Biochemist: A lone tryptophan sits among the charged and aliphatic side chains of the mostly helical site on our target, a DUF86 domain-containing protein from Actinomycetota.

The target sequence: MRNDRDRLLDMVEMCDLLIAHASDPDVLATDPVVQAAAQRWIEVLGEAASHLSDQLRSAHPEIPWREIVGTRVILAHAYFHIDQDIIGDLVQRDIPALRRQLQQVLDNDQSD

The starting nanobody: EVQLVESGGGLVQAGGSLRLSCVASGITDGNFLIAWYRQPPGNERDWVATILFSSTKYADSVKGRFTVSRDNAKNTLYLQMNSLEPEDTATYYCWDIYSEIWGQGTLVTVSS

Folding the sequences together gives this model.
Amino acid sequence: MRNDRDRLLDMVEMCDLLIAHASDPDVLATDPVVQAAAQRWIEVLGEAASHLSDQLRSAHPEIPWREIVGTRVILAHAYFHIDQDIIGDLVQRDIPALRRQLQQVLDNDQSD
Amino acid sequence: EVQLVESGGGLVQAGGSLRLSCVASGITDGNFLIAWYRQPPGNERDWVATILFSSTKYADSVKGRFTVSRDNAKNTLYLQMNSLEPEDTATYYCWDIYSEIWGQGTLVTVSS
């Protein structure tokens, strides 16, 4: 329980950093500092999700845990052809949705 | 313990369509299917398509003809191939990001 909460908070923080700094597709496409930061924040997001308990992940099947965990390695592999366009779409669409879902999980945990 | 099984290949006339499937089985939290590749006879394995969350990307040679999709509930990756050409003849593979395992492949033969 306590370890899950700390990891959920880490994930929310990474989502917030991505939203705040990597949402502009032109900046993400042209600024190597933003590119490196976004890559690192995505890796940390995936790593935190990988350490969540099976109980927590099973309780929230609406969250795409496997895809989130996969982000920890995604930018290191040339075989995937992941580029700034895909990362930009992720930050504009999927990251805000995930951030809301994670906050709901944290709010329910506080109620317990 | 992880197995990837591609299916849906076969012999088809030029201009035809096929739908490929890739199913992952084994340890459930370690499998993440995001990409299709193909290996034409006597050639190297080439990237075809990637899907990550809501974003897709395609090799130039297949844009507009192929569509990648995934059903997370069934842990299945799909490739819809339309307007097939003889140059699309290849063994098609999916790839699991976590285990770095290839499937056995499914042969697509496009006759002129």

Structural biologist: Every structure and effect here comes from a prediction, with nothing measured. Numbering is sequential along each chain, and substitutions are always in the binder.

Biochemist: Does the mutant with F53→K in CDR2 and Y98→S and E100→D in CDR3 gain or lose affinity?

Structural biologist: It is predicted to lose a great deal. No reliable pose emerges. Binder F53 normally nestles against target P64, I68 and L90, greasy surroundings for a lysine, but the substitutions aren't tested separately.

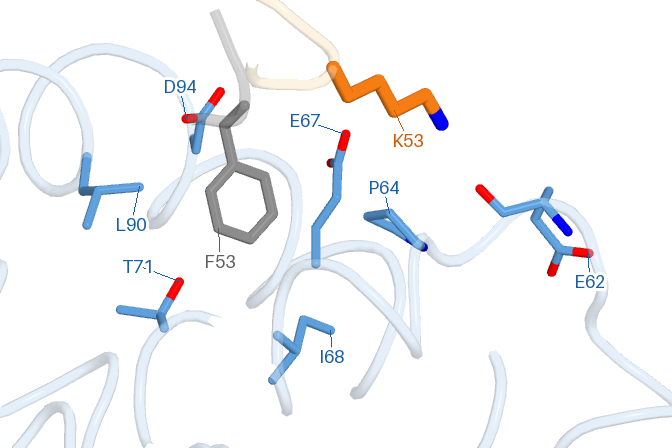
F53→K near target P64, I68 and L90, with the old side chain gray, the new one orange and target residues blue. These views use one predicted model apiece and draw its polar contacts as dashes; the text goes by what most predictions agree on, which may be fewer bonds.

Biochemist: Do I34→L in CDR1, S54→M in CDR2 and Y98→F do anything to binding?

Structural biologist: Yes, they greatly weaken predicted binding. Methionine cannot reproduce binder S54's hydrogen bond to target D94, though without a credible pose the cause stays open.

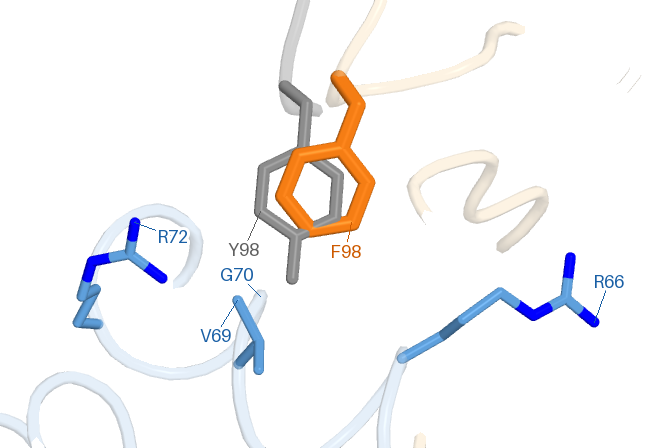
Y98→F near target V69 and R72.

Biochemist: Do F32→L in CDR1, S55→V and Y98→A damage binding?

Structural biologist: They don't; predicted binding improves. Valine trades a hydrogen bond to target D89 for added packing on L90, plausibly suiting that nonpolar patch. Leucine still touches target E67, while alanine gives up tyrosine's contacts with V69 and R72. Whichever deserves credit, all three enter the parent sequence.

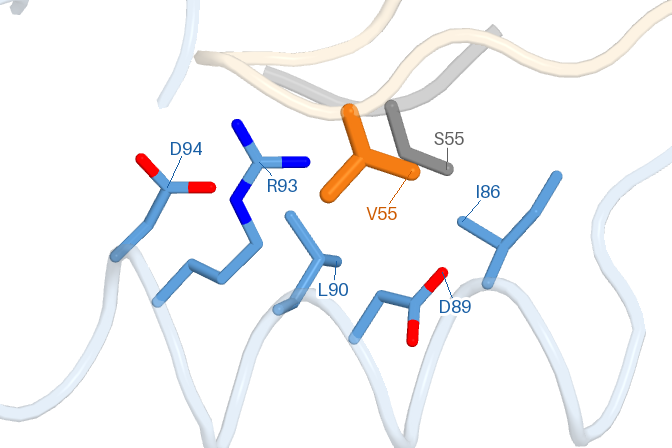
S55→V near target I86, D89 and L90.

Biochemist: Evaluate T50→Q in CDR2: better binder, worse or equivalent?

Structural biologist: Worse, by prediction. Threonine only grazes the target, and glutamine reaches the backbone of target H81. However, binder I97 loses target V73, so the new hydrogen bond may not repay the rearrangement.

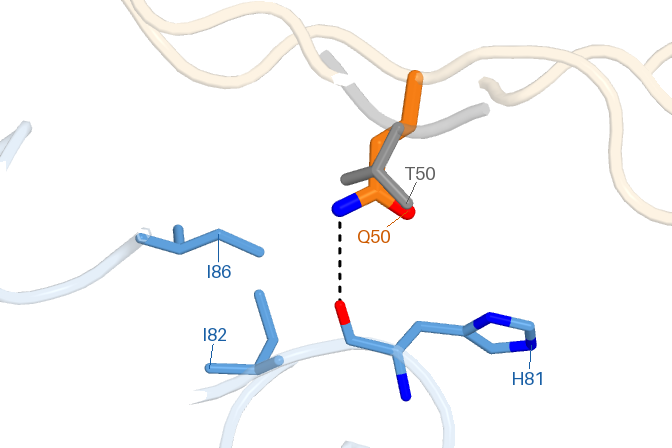
T50→Q near target H81 and I86.

Biochemist: What happens to affinity with I34→N, F53→Y and V55→F?

Structural biologist: Predicted affinity falls sharply, and no dependable pose remains. An added hydroxyl at binder 53 and a ring at 55 could crowd target L90, but that is conjecture.

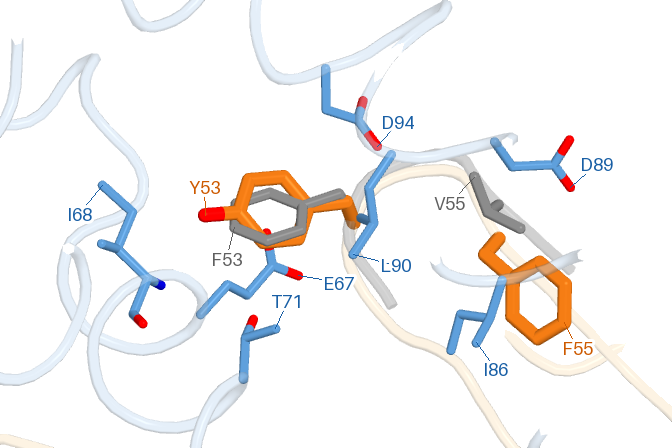
F53→Y and V55→F near target I68, D89 and L90.

Biochemist: Do N31→G and L33→N in CDR1, with V55→T, affect binding?

Structural biologist: Yes, they weaken it in the model. The pose shifts, and the new asparagine hydrogen-bonds to target R66's backbone. Threonine, valine's polar lookalike, keeps target D89 but loses I86 and L90, which may outweigh that gain.

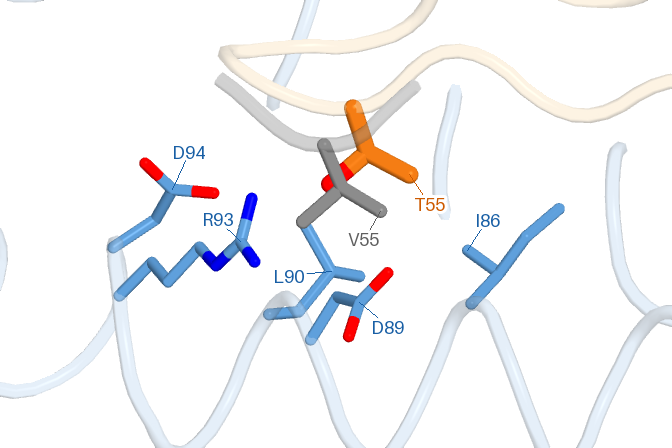
V55→T near target I86, D89 and L90.

Biochemist: Does L33→P alone hurt?

Structural biologist: It doesn't; computed binding improves. Leucine makes no lasting target contact, whereas proline rests against target R66 and E67. The pose shifts, bringing binder D96 into a salt bridge with target R66 and binder A98 against the same arginine. Proline's rigid ring may set the loop for this fit. It joins the parent sequence.

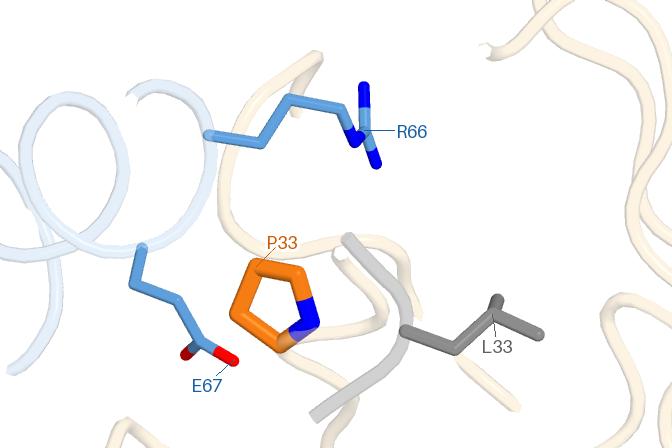
L33→P near target R66 and E67, with the old binder laid onto the new pose.

Biochemist: How do you rate P33→L, V55→S and A98→Y?

Structural biologist: A far worse binder, as predicted. With these starting residues restored, serine hydrogen-bonds to target D89 and tyrosine to G70's backbone. But the proline's packing and binder D96's salt bridge vanish, suggesting that the grip on target R66 is worth more.

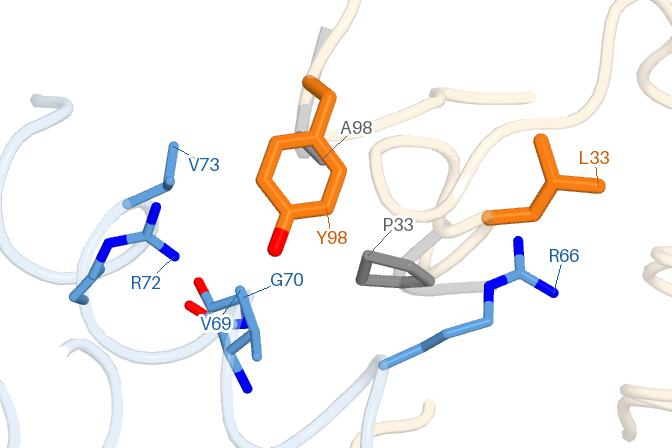
A98→Y and P33→L near target R66, G70 and V73, with the old binder laid onto the new pose.

Biochemist: Is affinity gained or lost with I27→M in CDR1, S54→A and A98→G?

Structural biologist: Much is lost, the prediction says. Methionine preserves contact with target R66, but glycine drops it, and alanine loses serine's hydrogen bonds to target D94. The pose shifts and binder P33 disengages too. Even small side chains may be useful anchors.

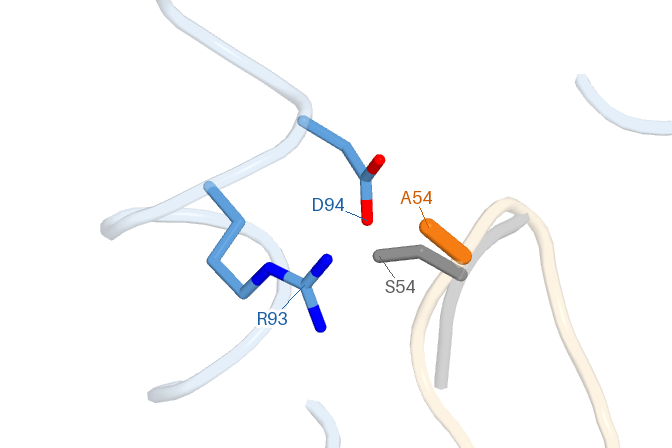
S54→A near target R93 and D94.

Biochemist: Does D96→G in CDR3 do anything?

Structural biologist: Yes, it severely weakens modelled binding. The salt bridge to target R66 disappears, and binder P33 and A98 leave that arginine as the pose moves. The aspartate probably holds this arrangement together.

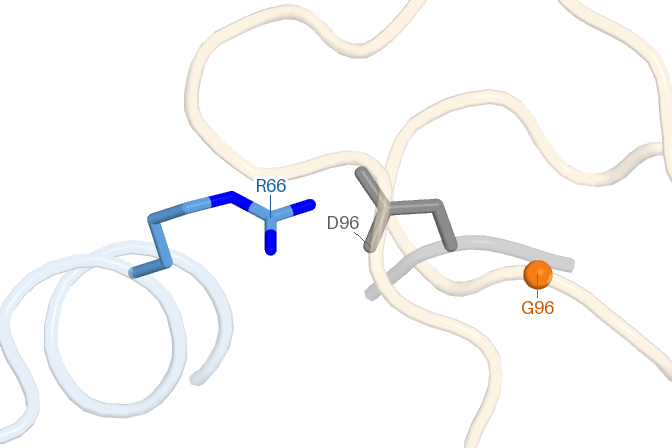
D96→G near target R66.

Biochemist: Is A98→E damaging?

Structural biologist: It isn't; predicted binding is stable. Glutamate keeps alanine's contact with target R66, adds a salt bridge to it and reaches V69. With binder D96 already pairing that arginine, another acid may add little. The parent sequence keeps alanine.

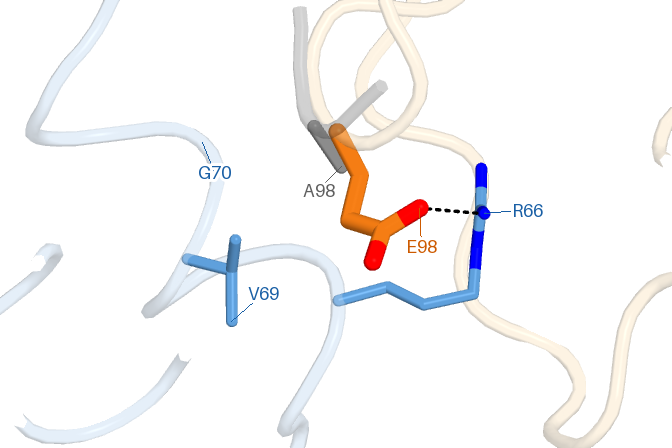
A98→E near target R66 and V69.

Biochemist: Evaluate G30→S and N31→G in CDR1, with L52→I in CDR2.

Structural biologist: A better binder, computationally. Where glycine had no stable contact, serine hydrogen-bonds to the backbone of target P61 and I63 and pairs backbone to backbone with W65 and R66. Binder G31 retains the backbone bond to target R66, and binder D29 gains a salt bridge with target R57. Position 52 moves from target E67 and I74 to G70 and T71. The backbone network looks the likeliest benefit, though nothing isolates it. All three carry forward.

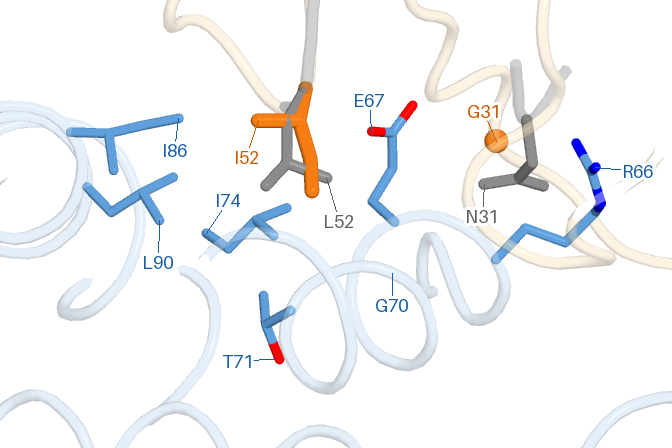
L52→I and N31→G near target R66, G70 and T71.

Biochemist: Do G31→Y, P33→V and S54→R raise or lower affinity?

Structural biologist: They lower predicted affinity substantially. Tyrosine adds contacts around target E62 and P64, and valine packs where proline did. But arginine loses serine's hydrogen bonds to target R93 and D94, and binder D29 loses target R57. Bulk may disturb these close polar fits.

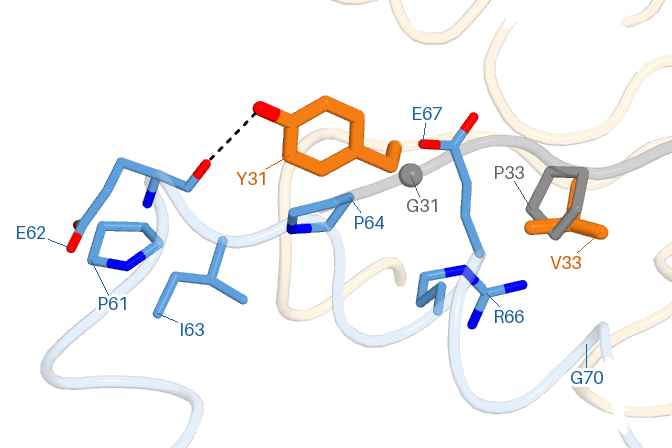
G31→Y and P33→V near target E62, P64, R66 and E67.

Biochemist: Does A98→L change binding?

Structural biologist: Yes, it is expected to weaken it. Leucine keeps target R66 and adds V69, as glutamate does, but offers no compensating charge. Binder L32 also loses its backbone bond to target E67, so the extra bulk may strain the fit.

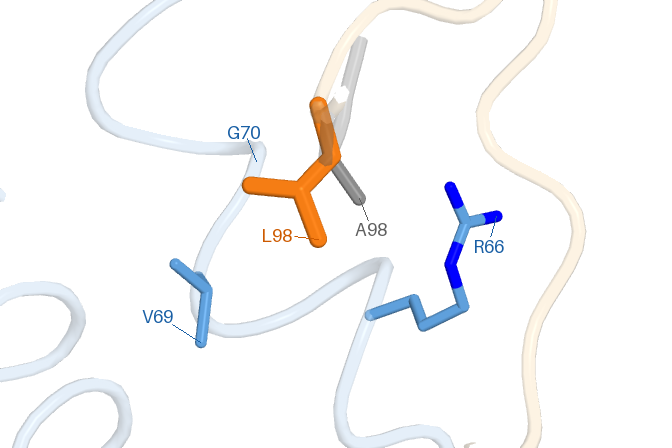
A98→L near target R66 and V69.

Biochemist: Do I34→M, I52→V and K57→M do harm?

Structural biologist: They do; predicted binding suffers. Binder 34 stays clear of the target, and the shorter valine lets go of target G70 and T71. Methionine at 57 keeps target I86 but forfeits lysine's salt bridge with D89. Either loss could matter.

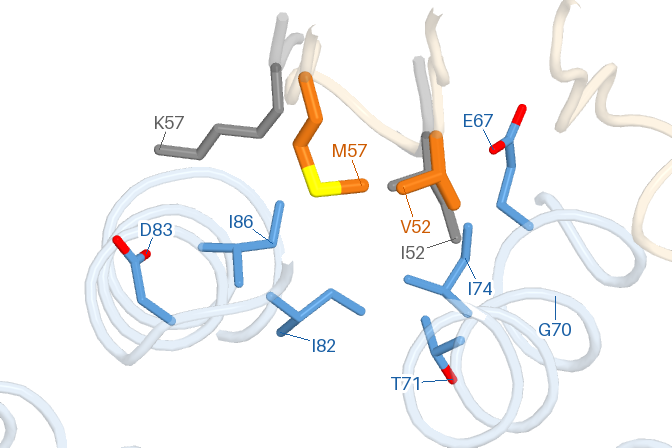
K57→M and I52→V near target G70, T71 and I86.

Biochemist: And F53→V: better, worse or equivalent?

Structural biologist: Far worse in the prediction. Valine retains the backbone bond to target E67 and still touches L90 and D94, but cannot reach P64 or I68. Being hydrophobic seems insufficient without the ring's size.

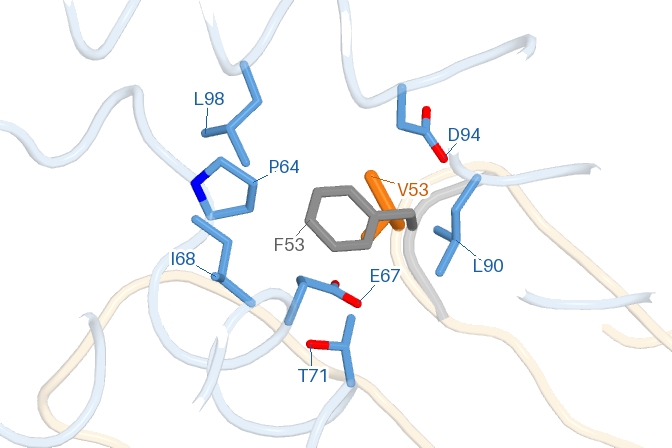
F53→V near target P64, I68 and L90.

Biochemist: Where does affinity go with F53→P, S54→N and A98→R?

Structural biologist: Steeply down, by prediction, with no trustworthy pose to explain it. Proline removes the ring and backbone NH at binder 53, and arginine could repel target R66, but neither can be singled out.

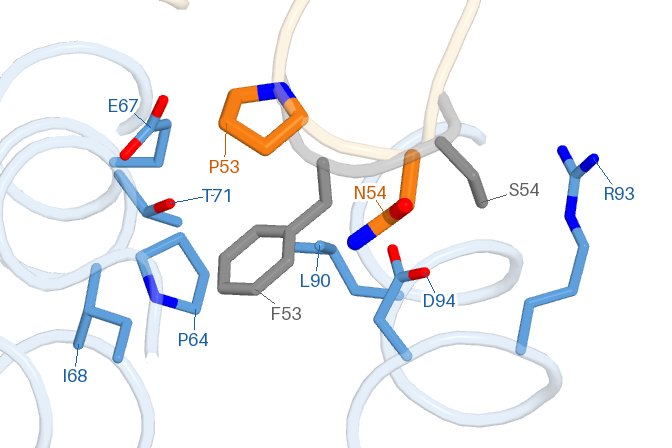
F53→P and S54→N near target E67, I68, R93 and D94.

Biochemist: Which design comes out best?

Structural biologist: The one carrying G30→S, N31→G, F32→L, L33→P, L52→I, S55→V and Y98→A. Its interface is confidently modelled, and its predicted binding is far better than the start's.

Its sequence: EVQLVESGGGLVQAGGSLRLSCVASGITDSGLPIAWYRQPPGNERDWVATIIFSVTKYADSVKGRFTVSRDNAKNTLYLQMNSLEPEDTATYYCWDIASEIWGQGTLVTVSS

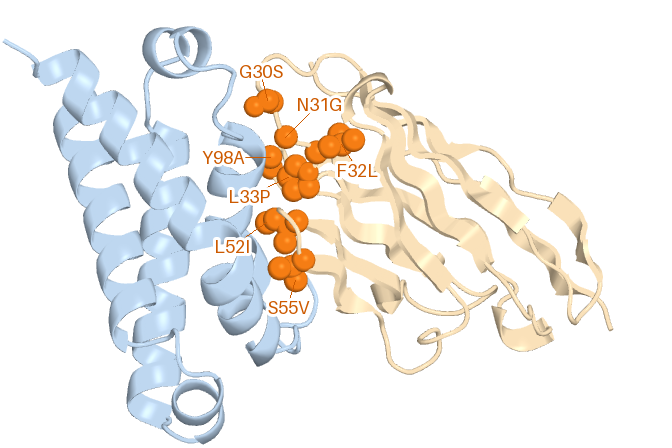
The final complex, with the target pale blue, the binder pale orange and side chains that differ from the start as orange spheres.

Biochemist: So what does this target want?

Structural biologist: The predictions favor a binder that surrounds target R66, with an acid at 96, proline at 33 and alanine or glutamate at 98. They also favor phenylalanine at 53, spanning target P64, I68 and L90.

Evidence from combined substitutions supports binder S30 and G31 along the target backbone, I52 against target G70 and T71, S54 bonding to target R93 and D94, V55 on target L90, and K57 paired with target D89.

They disfavor shrinking binder 53, removing the acid at 96, leucine at 98 and glutamine at 50. An added contact is no sure gain, especially when it disturbs those already in place.